The target is the C-type cytochrome biogenesis protein CcmI from an Acidobacteriota bacterium.

Target sequence, possibly a single domain: MTLLVLLYVFYLPGKLRLGPEKTRLSFLQERKETVYENLRDLNFDFRAGKLPEADFKTMERSLEDEAAGILAEIASLERFEEQRS

Starting minibinder sequence: DIKEKVEEYERIVERDGDSETLASVLEQLEELVAEAAENGGSPEDVRYAIRVIVRIIEKIPEKK

Backbone model:
């Protein structure tokens, strides 16, 4: 057992497990929030007149498709974890 | 089908509902999107639902 393992235990009091599925769900949740913020900012920039309509439509569609995929994957992982438990 | 539900939720959002109501609508919209995306729902209806979600996000400040 190395000192680094003990430091991890002391410095990560909220989560001691490093399971890949928990990390993946947490990552997807963070990415979801990032995509939502990007869409919020995109809408704000468009309403402020900083963005041409064609660029807005292209970027909005791309971000909306990404958000949908993230939501679907989050829901799938949550159902999968409930079944395993 | 999901378009009608999203339109109902959009009317609730436009009425400036309280933040508890908007948070509930957000959660329900996310579930609708996930089901539609997994089941091959209309991409246009899914994107519409995402647009309503973003409008809710614009109204509910998140503390950072």
């Amino acid at each position: 057992m190395t000192l680094l393992v003990l430091l991890y235990v002391f410095y990560l009091p909220g989560k001691l497990r490093l399971g890949p599925e928990k990390t993946r769900l947490s990552f997807l949740q963070e990415r979801k929030e990032t995509v939502y913020e990007n869409l919020r900012d995109l809408n704000f920039d468009f309403r402020a007149g900083k963005l041409p309509e064609a660029d807005f439509k292209t970027m909005e569609r791309s971000l909306e498709d990404e958000a949908a995929g993230i939501l679907a994957e989050i829901a799938s992982l949550e159902r999968f974890e409930e079944q395993r438990s | 089908d999901i378009k009608e539900k999203v339109e109902e939720y959009e009317r609730i959002v436009e009425r400036d509902g309280d933040s508890e109501t908007l948070a509930s609508v957000l959660e329900q919209l996310e579930e609708l999107v996930a089901e539609a995306a997994e089941n091959g729902g209309s991409p246009e209806d899914v994107r519409y639902a995402i647009r309503v979600i973003v409008r809710i996000i614009e109204k509910i400040p998140e503390k950072k």

All structures and binding effects here come from computation, not from measurement.

What happens with V46I+E58D, where binder V46 grazes target A68 and binder E58 forms a salt bridge with target R47?

Computed binding stays about the same, so the starting design remains the running best. The larger I46 still only grazes target A68, while the shorter D58 pairs with target R40 instead, apparently an even trade of salt bridges.

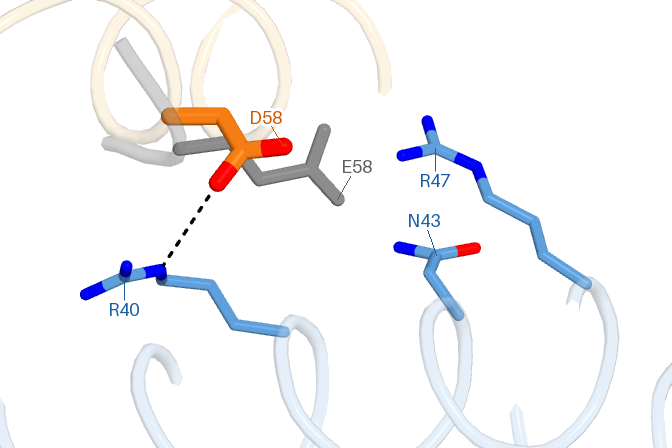
E58D is shown with target R40, N43 and R47, the old side chain gray, the new one orange and target residues blue. Here and below, any dashes link polar atoms that lie close in one sampled model; only those that persist from model to model count as bonds in the text.

What about E30I+E58Y+K64Y? Binder E30 pairs with target K32, hydrogen-bonds to target Y36 and rests against target L71. E58 pairs with target R47, and K64 has no lasting contact.

The variant is predicted to bind far worse and cannot be placed reliably on the target. Losing two acids that meet positive charges is a plausible cause.

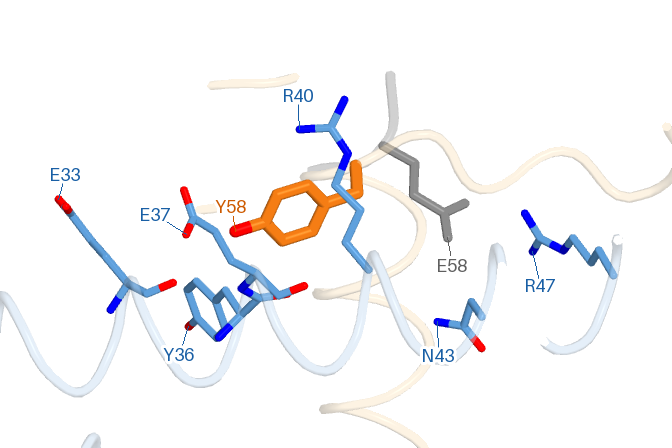
E58Y is overlaid on the earlier pose near target Y36, R40, N43 and R47.

How does A37V+V54I+P61E fare? Binder A37 brushes target A68 and A72, V54 lies against target L39, and P61 has no steady partner.

Computed binding goes up, and this becomes the running best. V37 nestles against both alanines, I54 spans target Y36, L39 and R40, and binder E61 and I57 both meet R40, although binder E38 leaves target A72. Slightly larger side chains probably fill gaps, but no single edit can be credited.

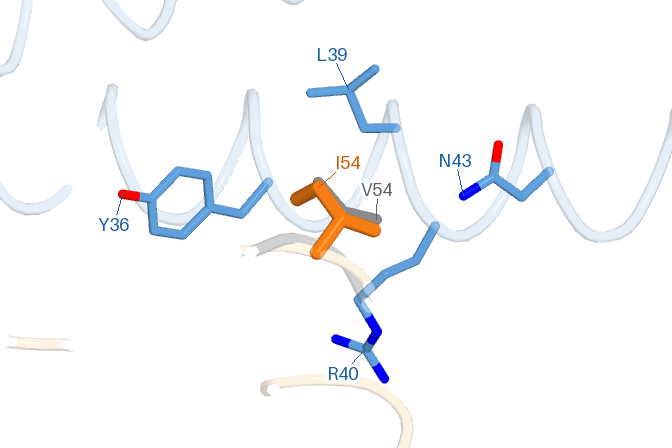
V54I is shown with target Y36, L39, R40 and N43.

What does R47Q+R51H do on helix 3? Binder R47 pairs with target D65 and lies along target E64 and the like-charged R61, while binder R51 pairs with E64.

This step is predicted to bind worse. Q47 keeps only target E64, and H51 hydrogen-bonds to target E60 and E64. Neutral contacts seem a poor substitute for salt bridges on this acidic patch.

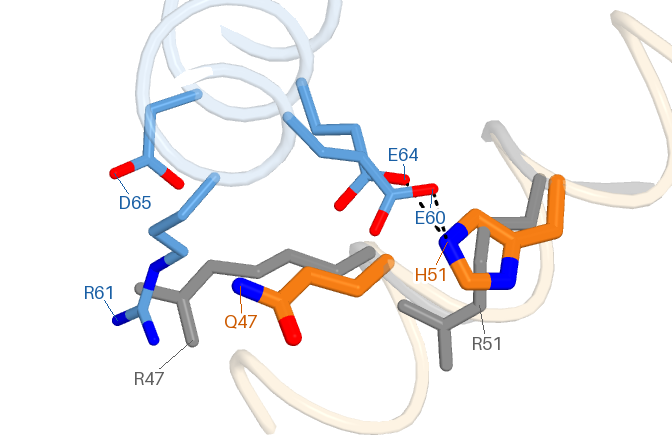
R47Q+R51H is shown with target E60, R61, E64 and D65.

And I54V+I57M+E61Q? All three binder residues touch target R40, both isoleucines touch target Y36, and I54 also meets target L39.

Computed binding goes down. V54 loses target Y36, M57 loses target R40, and binder E58 gives up a hydrogen bond to target N43. Q61 gains one to R40, which apparently cannot offset the thinner packing.

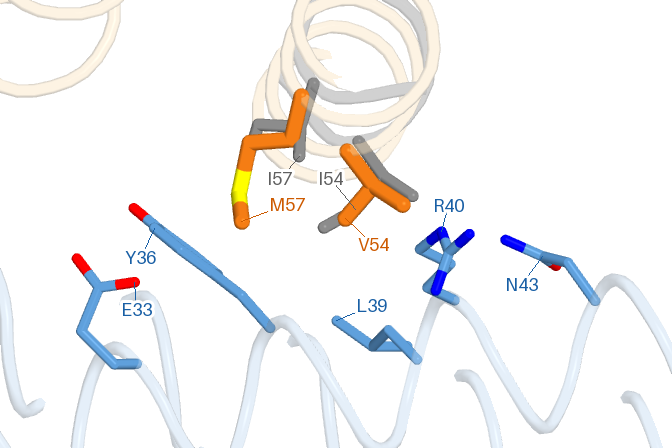
I54V+I57M is shown with target Y36, L39 and R40.

What follows from A34F+R51I+I53F? Binder A34 skims target L71, A72 and A75, R51 pairs with target E64, and I53 leans on target Y36.

Computed binding drops sharply, leaving no dependable model of the complex. The rings may crowd the interface, and isoleucine cannot replace a salt bridge.

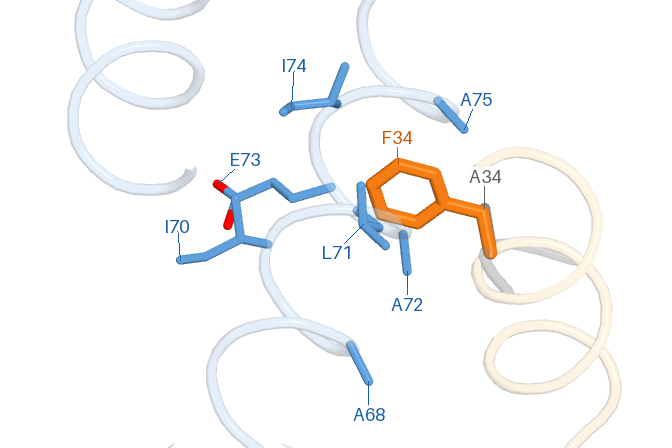
A34F is overlaid on the earlier pose near target L71, A72 and A75.

What comes of L26R+E58D? Binder L26 has no stable contact, while E58 engages target N43 and R47.

The design is predicted to bind better and becomes the running best. R26 pairs with target E33 and lies against target Y36, despite the positive K32 nearby, and D58 pairs with target R40. Since E58D came with no gain earlier, R26 is the likelier contributor, though the surrounding sequence differed.

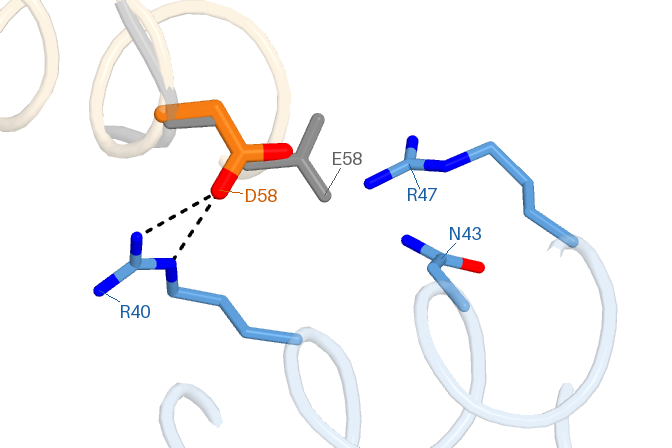
E58D is shown with target R40, N43 and R47.

How about R26Y+E30Q+I57V? Binder R26 and E30 pair with target E33 and K32 respectively, I57 touches target R40, and all three meet target Y36.

Computed binding holds about level, and the edits are not kept. Both salt bridges go and V57 loses target Y36, but Y26 rests on that ring and Q30 hydrogen-bonds to it and to target K32. Packing and hydrogen bonds may matter more than charge here.

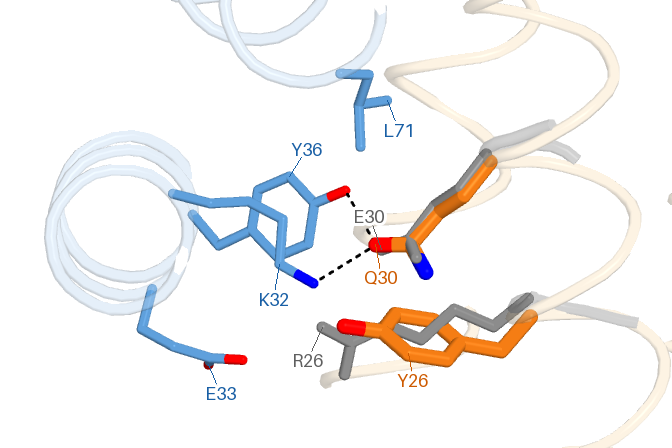
R26Y+E30Q is shown with target K32, E33, Y36 and L71.

What is the effect of E8S+G17P+K64N, at binder positions in helix 1 and the loops that make no regular contact with the target?

Computed binding goes up, and all three edits join the running best. The new residues have no steady target partners either, so the contacts do not explain the gain.

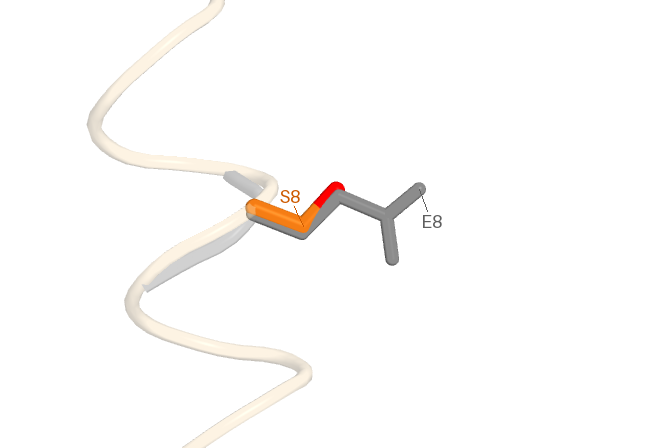
E8S is shown with no target residue close enough to draw.

Where does R26F+E38S+I54V lead? Binder R26 meets target E33 and Y36, E38 pairs with target R79, and I54 covers target Y36, L39 and R40.

Predicted binding is essentially unchanged, and the running best stands. F26 keeps target Y36, V54 loses it, and S38 only brushes target A72 and R79. The two lost salt bridges look dispensable, unless the new ring compensates.

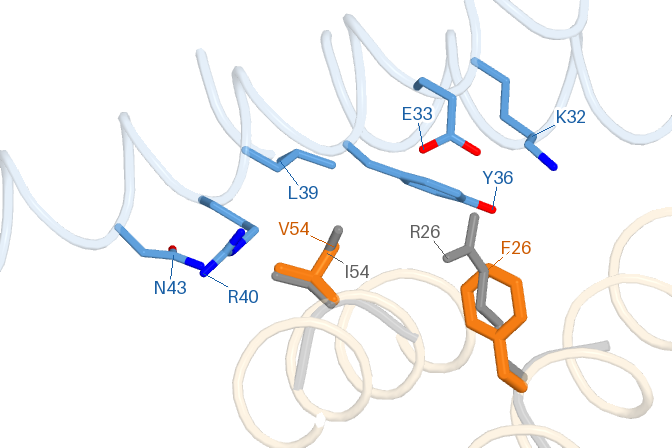
R26F+I54V is shown with target E33, Y36, L39 and R40.

What happens with R47L+D58L+E61D? Binder R47 pairs with target D65, D58 pairs with target R40, and E61 lies against that same arginine.

The variant is predicted to bind far worse. Both leucines still pack, L47 against target R61 and E64 and L58 against target R40, but binder I57 loses R40. A new salt bridge from D61 to R40 seems not to repay the two removed.

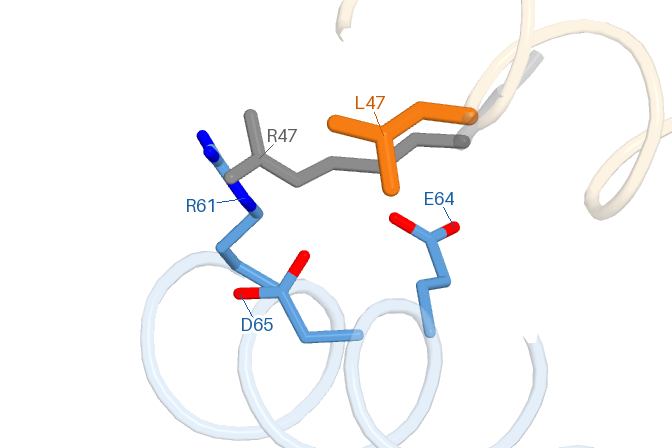
R47L is shown with target R61, E64 and D65.

How does E38D+I54Y+D58Y compare? Binder E38 and D58 pair with target R79 and R40 respectively, and I54 sits among target Y36, L39 and R40.

Computed binding goes down steeply. D38 keeps its salt bridge and binder E61 gains one to target R40, but Y54 loses target Y36, Y58 finds no steady partner, and binder I57 leaves R40. The tyrosines are probably too bulky for this patch.

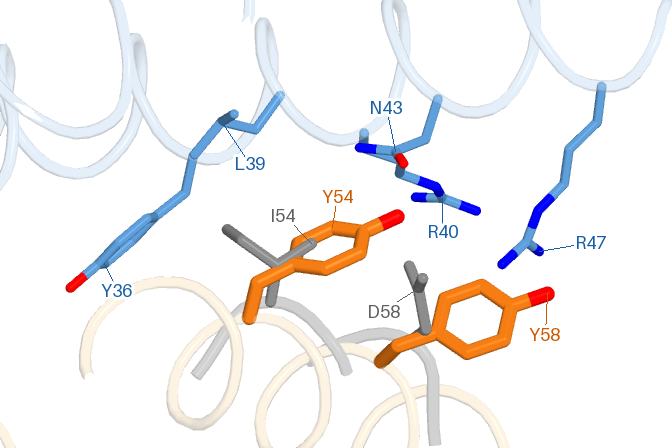
I54Y+D58Y is shown with target Y36, L39, R40, N43 and R47.

What about E4G+G41E+I56V, where none of the old binder residues consistently touches the target?

Computed binding hardly moves, and the running best is retained. The replacements also stay off the target, which may be why they are tolerated.

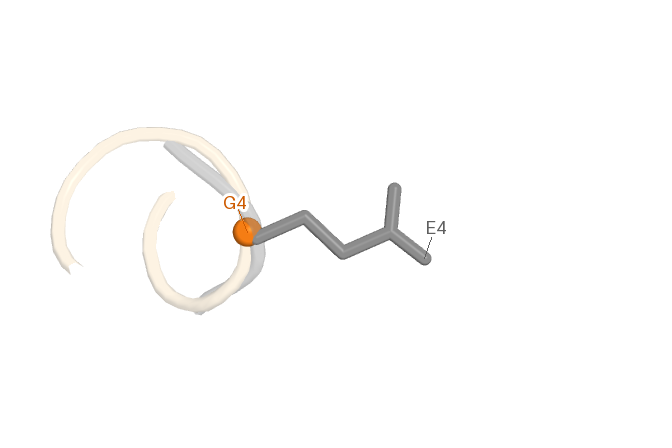
E4G is shown with no target residue close enough to draw.

What does V33F+E61Q do, given that binder V33 sits against target A68 and L71, and binder E61 against target R40?

This step is predicted to bind far worse. Both positions keep their partners, but binder V37 loses target A68. The large ring may wedge the helices apart, although E61Q, also part of an earlier loss, could contribute.

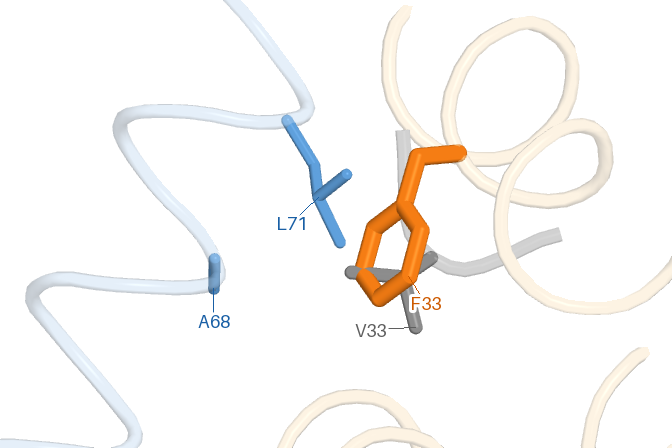
V33F is shown with target A68 and L71.

And E30Y+V37I+R47D? Binder E30 engages target K32, Y36 and L71, V37 covers target A68 and A72, and binder R47 meets target R61, E64 and D65.

Computed binding falls a long way, and no trustworthy arrangement emerges. Target E64 and D65 would plausibly repel D47, and the larger residues at 30 and 37 may fit poorly.

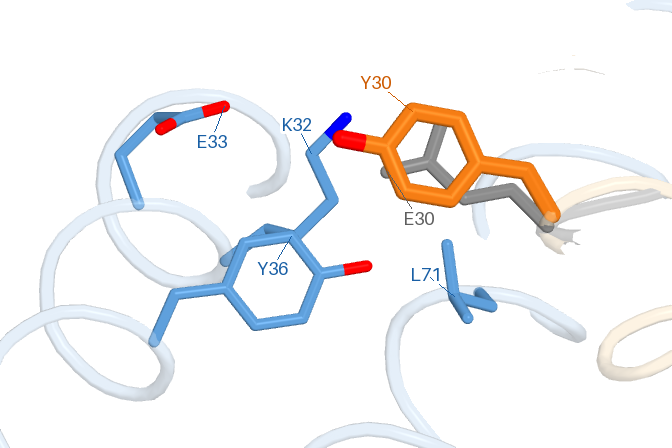
E30Y is overlaid on the earlier pose near target K32, E33, Y36 and L71.

What results from E30V+R47Q+I57V? Binder E30 bonds to target K32 and Y36, binder R47 pairs with target D65, and I57 touches target Y36 and R40.

The design is predicted to bind far worse. V57 keeps its partners, but V30 retains only target L71, Q47 loses target D65, and binder R26 loses its contacts. Removing polar anchors on both helices is the likely cost.

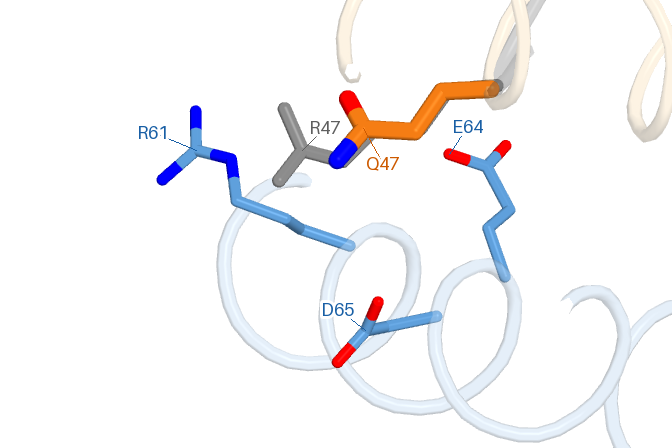
R47Q is shown with target R61, E64 and D65.

How does E20P+E27A+E61P fare? Binder E20 and E27 lack steady contacts, while E61 rests on target R40.

Computed binding goes down heavily. None of the new residues holds a target contact. Losing the packing against R40 may matter, and proline, which lacks a backbone hydrogen-bond donor, may disturb either helix.

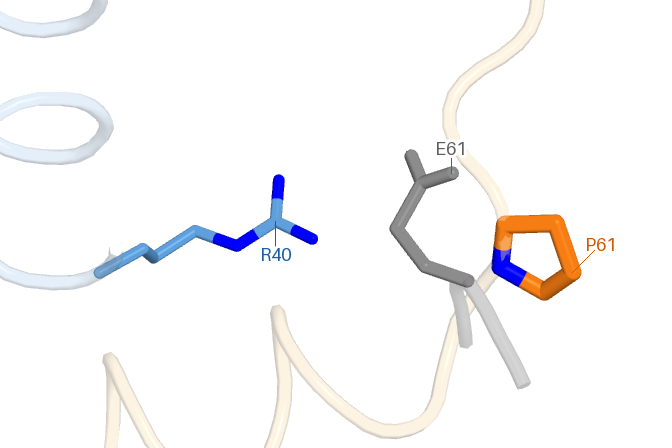
E61P is shown with target R40.

Which design is best overall? It carries A37V+V54I+P61E, L26R+E58D and E8S+G17P+K64N, and is predicted to bind far better than the start, with a confidently modelled interface.

Its sequence: DIKEKVESYERIVERDPDSETLASVREQLEELVAEAVENGGSPEDVRYAIRVIIRIIDKIEEKN

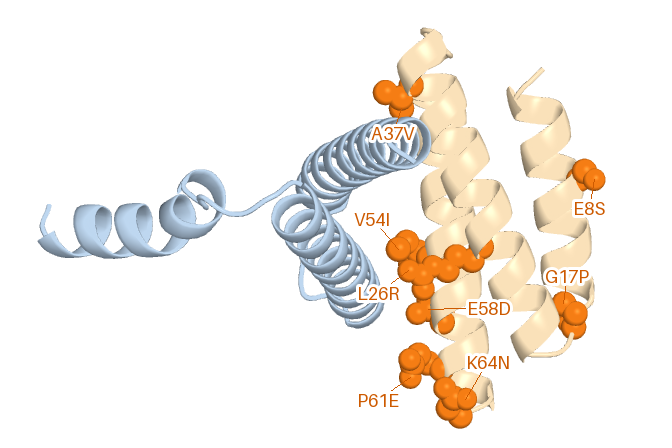
The final complex is shown with the target pale blue, the binder pale orange and the changed side chains as orange spheres.

What does this target want from a binder? Because edits came in groups, each preference is an inference. The predictions favor medium-sized hydrophobic residues on helices 2 and 3: V33 and V37 against target A68, L71 and A72, I50 against target E64 and A67, and I53, I54 and I57 over the target's Y36, L39 and R40 patch.

Around that core, they favor binder arginines at 47 and 51 facing target D65 and E64, acids at 58 and 61 beside target R40, and glutamate or glutamine at 30 to bond with target K32 and Y36. Arginine or an aromatic residue at binder position 26 can cover Y36, while the salt bridge from binder E38 appears optional. The predictions disfavor designs that remove the positive charge at binder position 47, make 30 hydrophobic, put large rings at 33, 34, 53, 54 or 58, or add prolines to helices.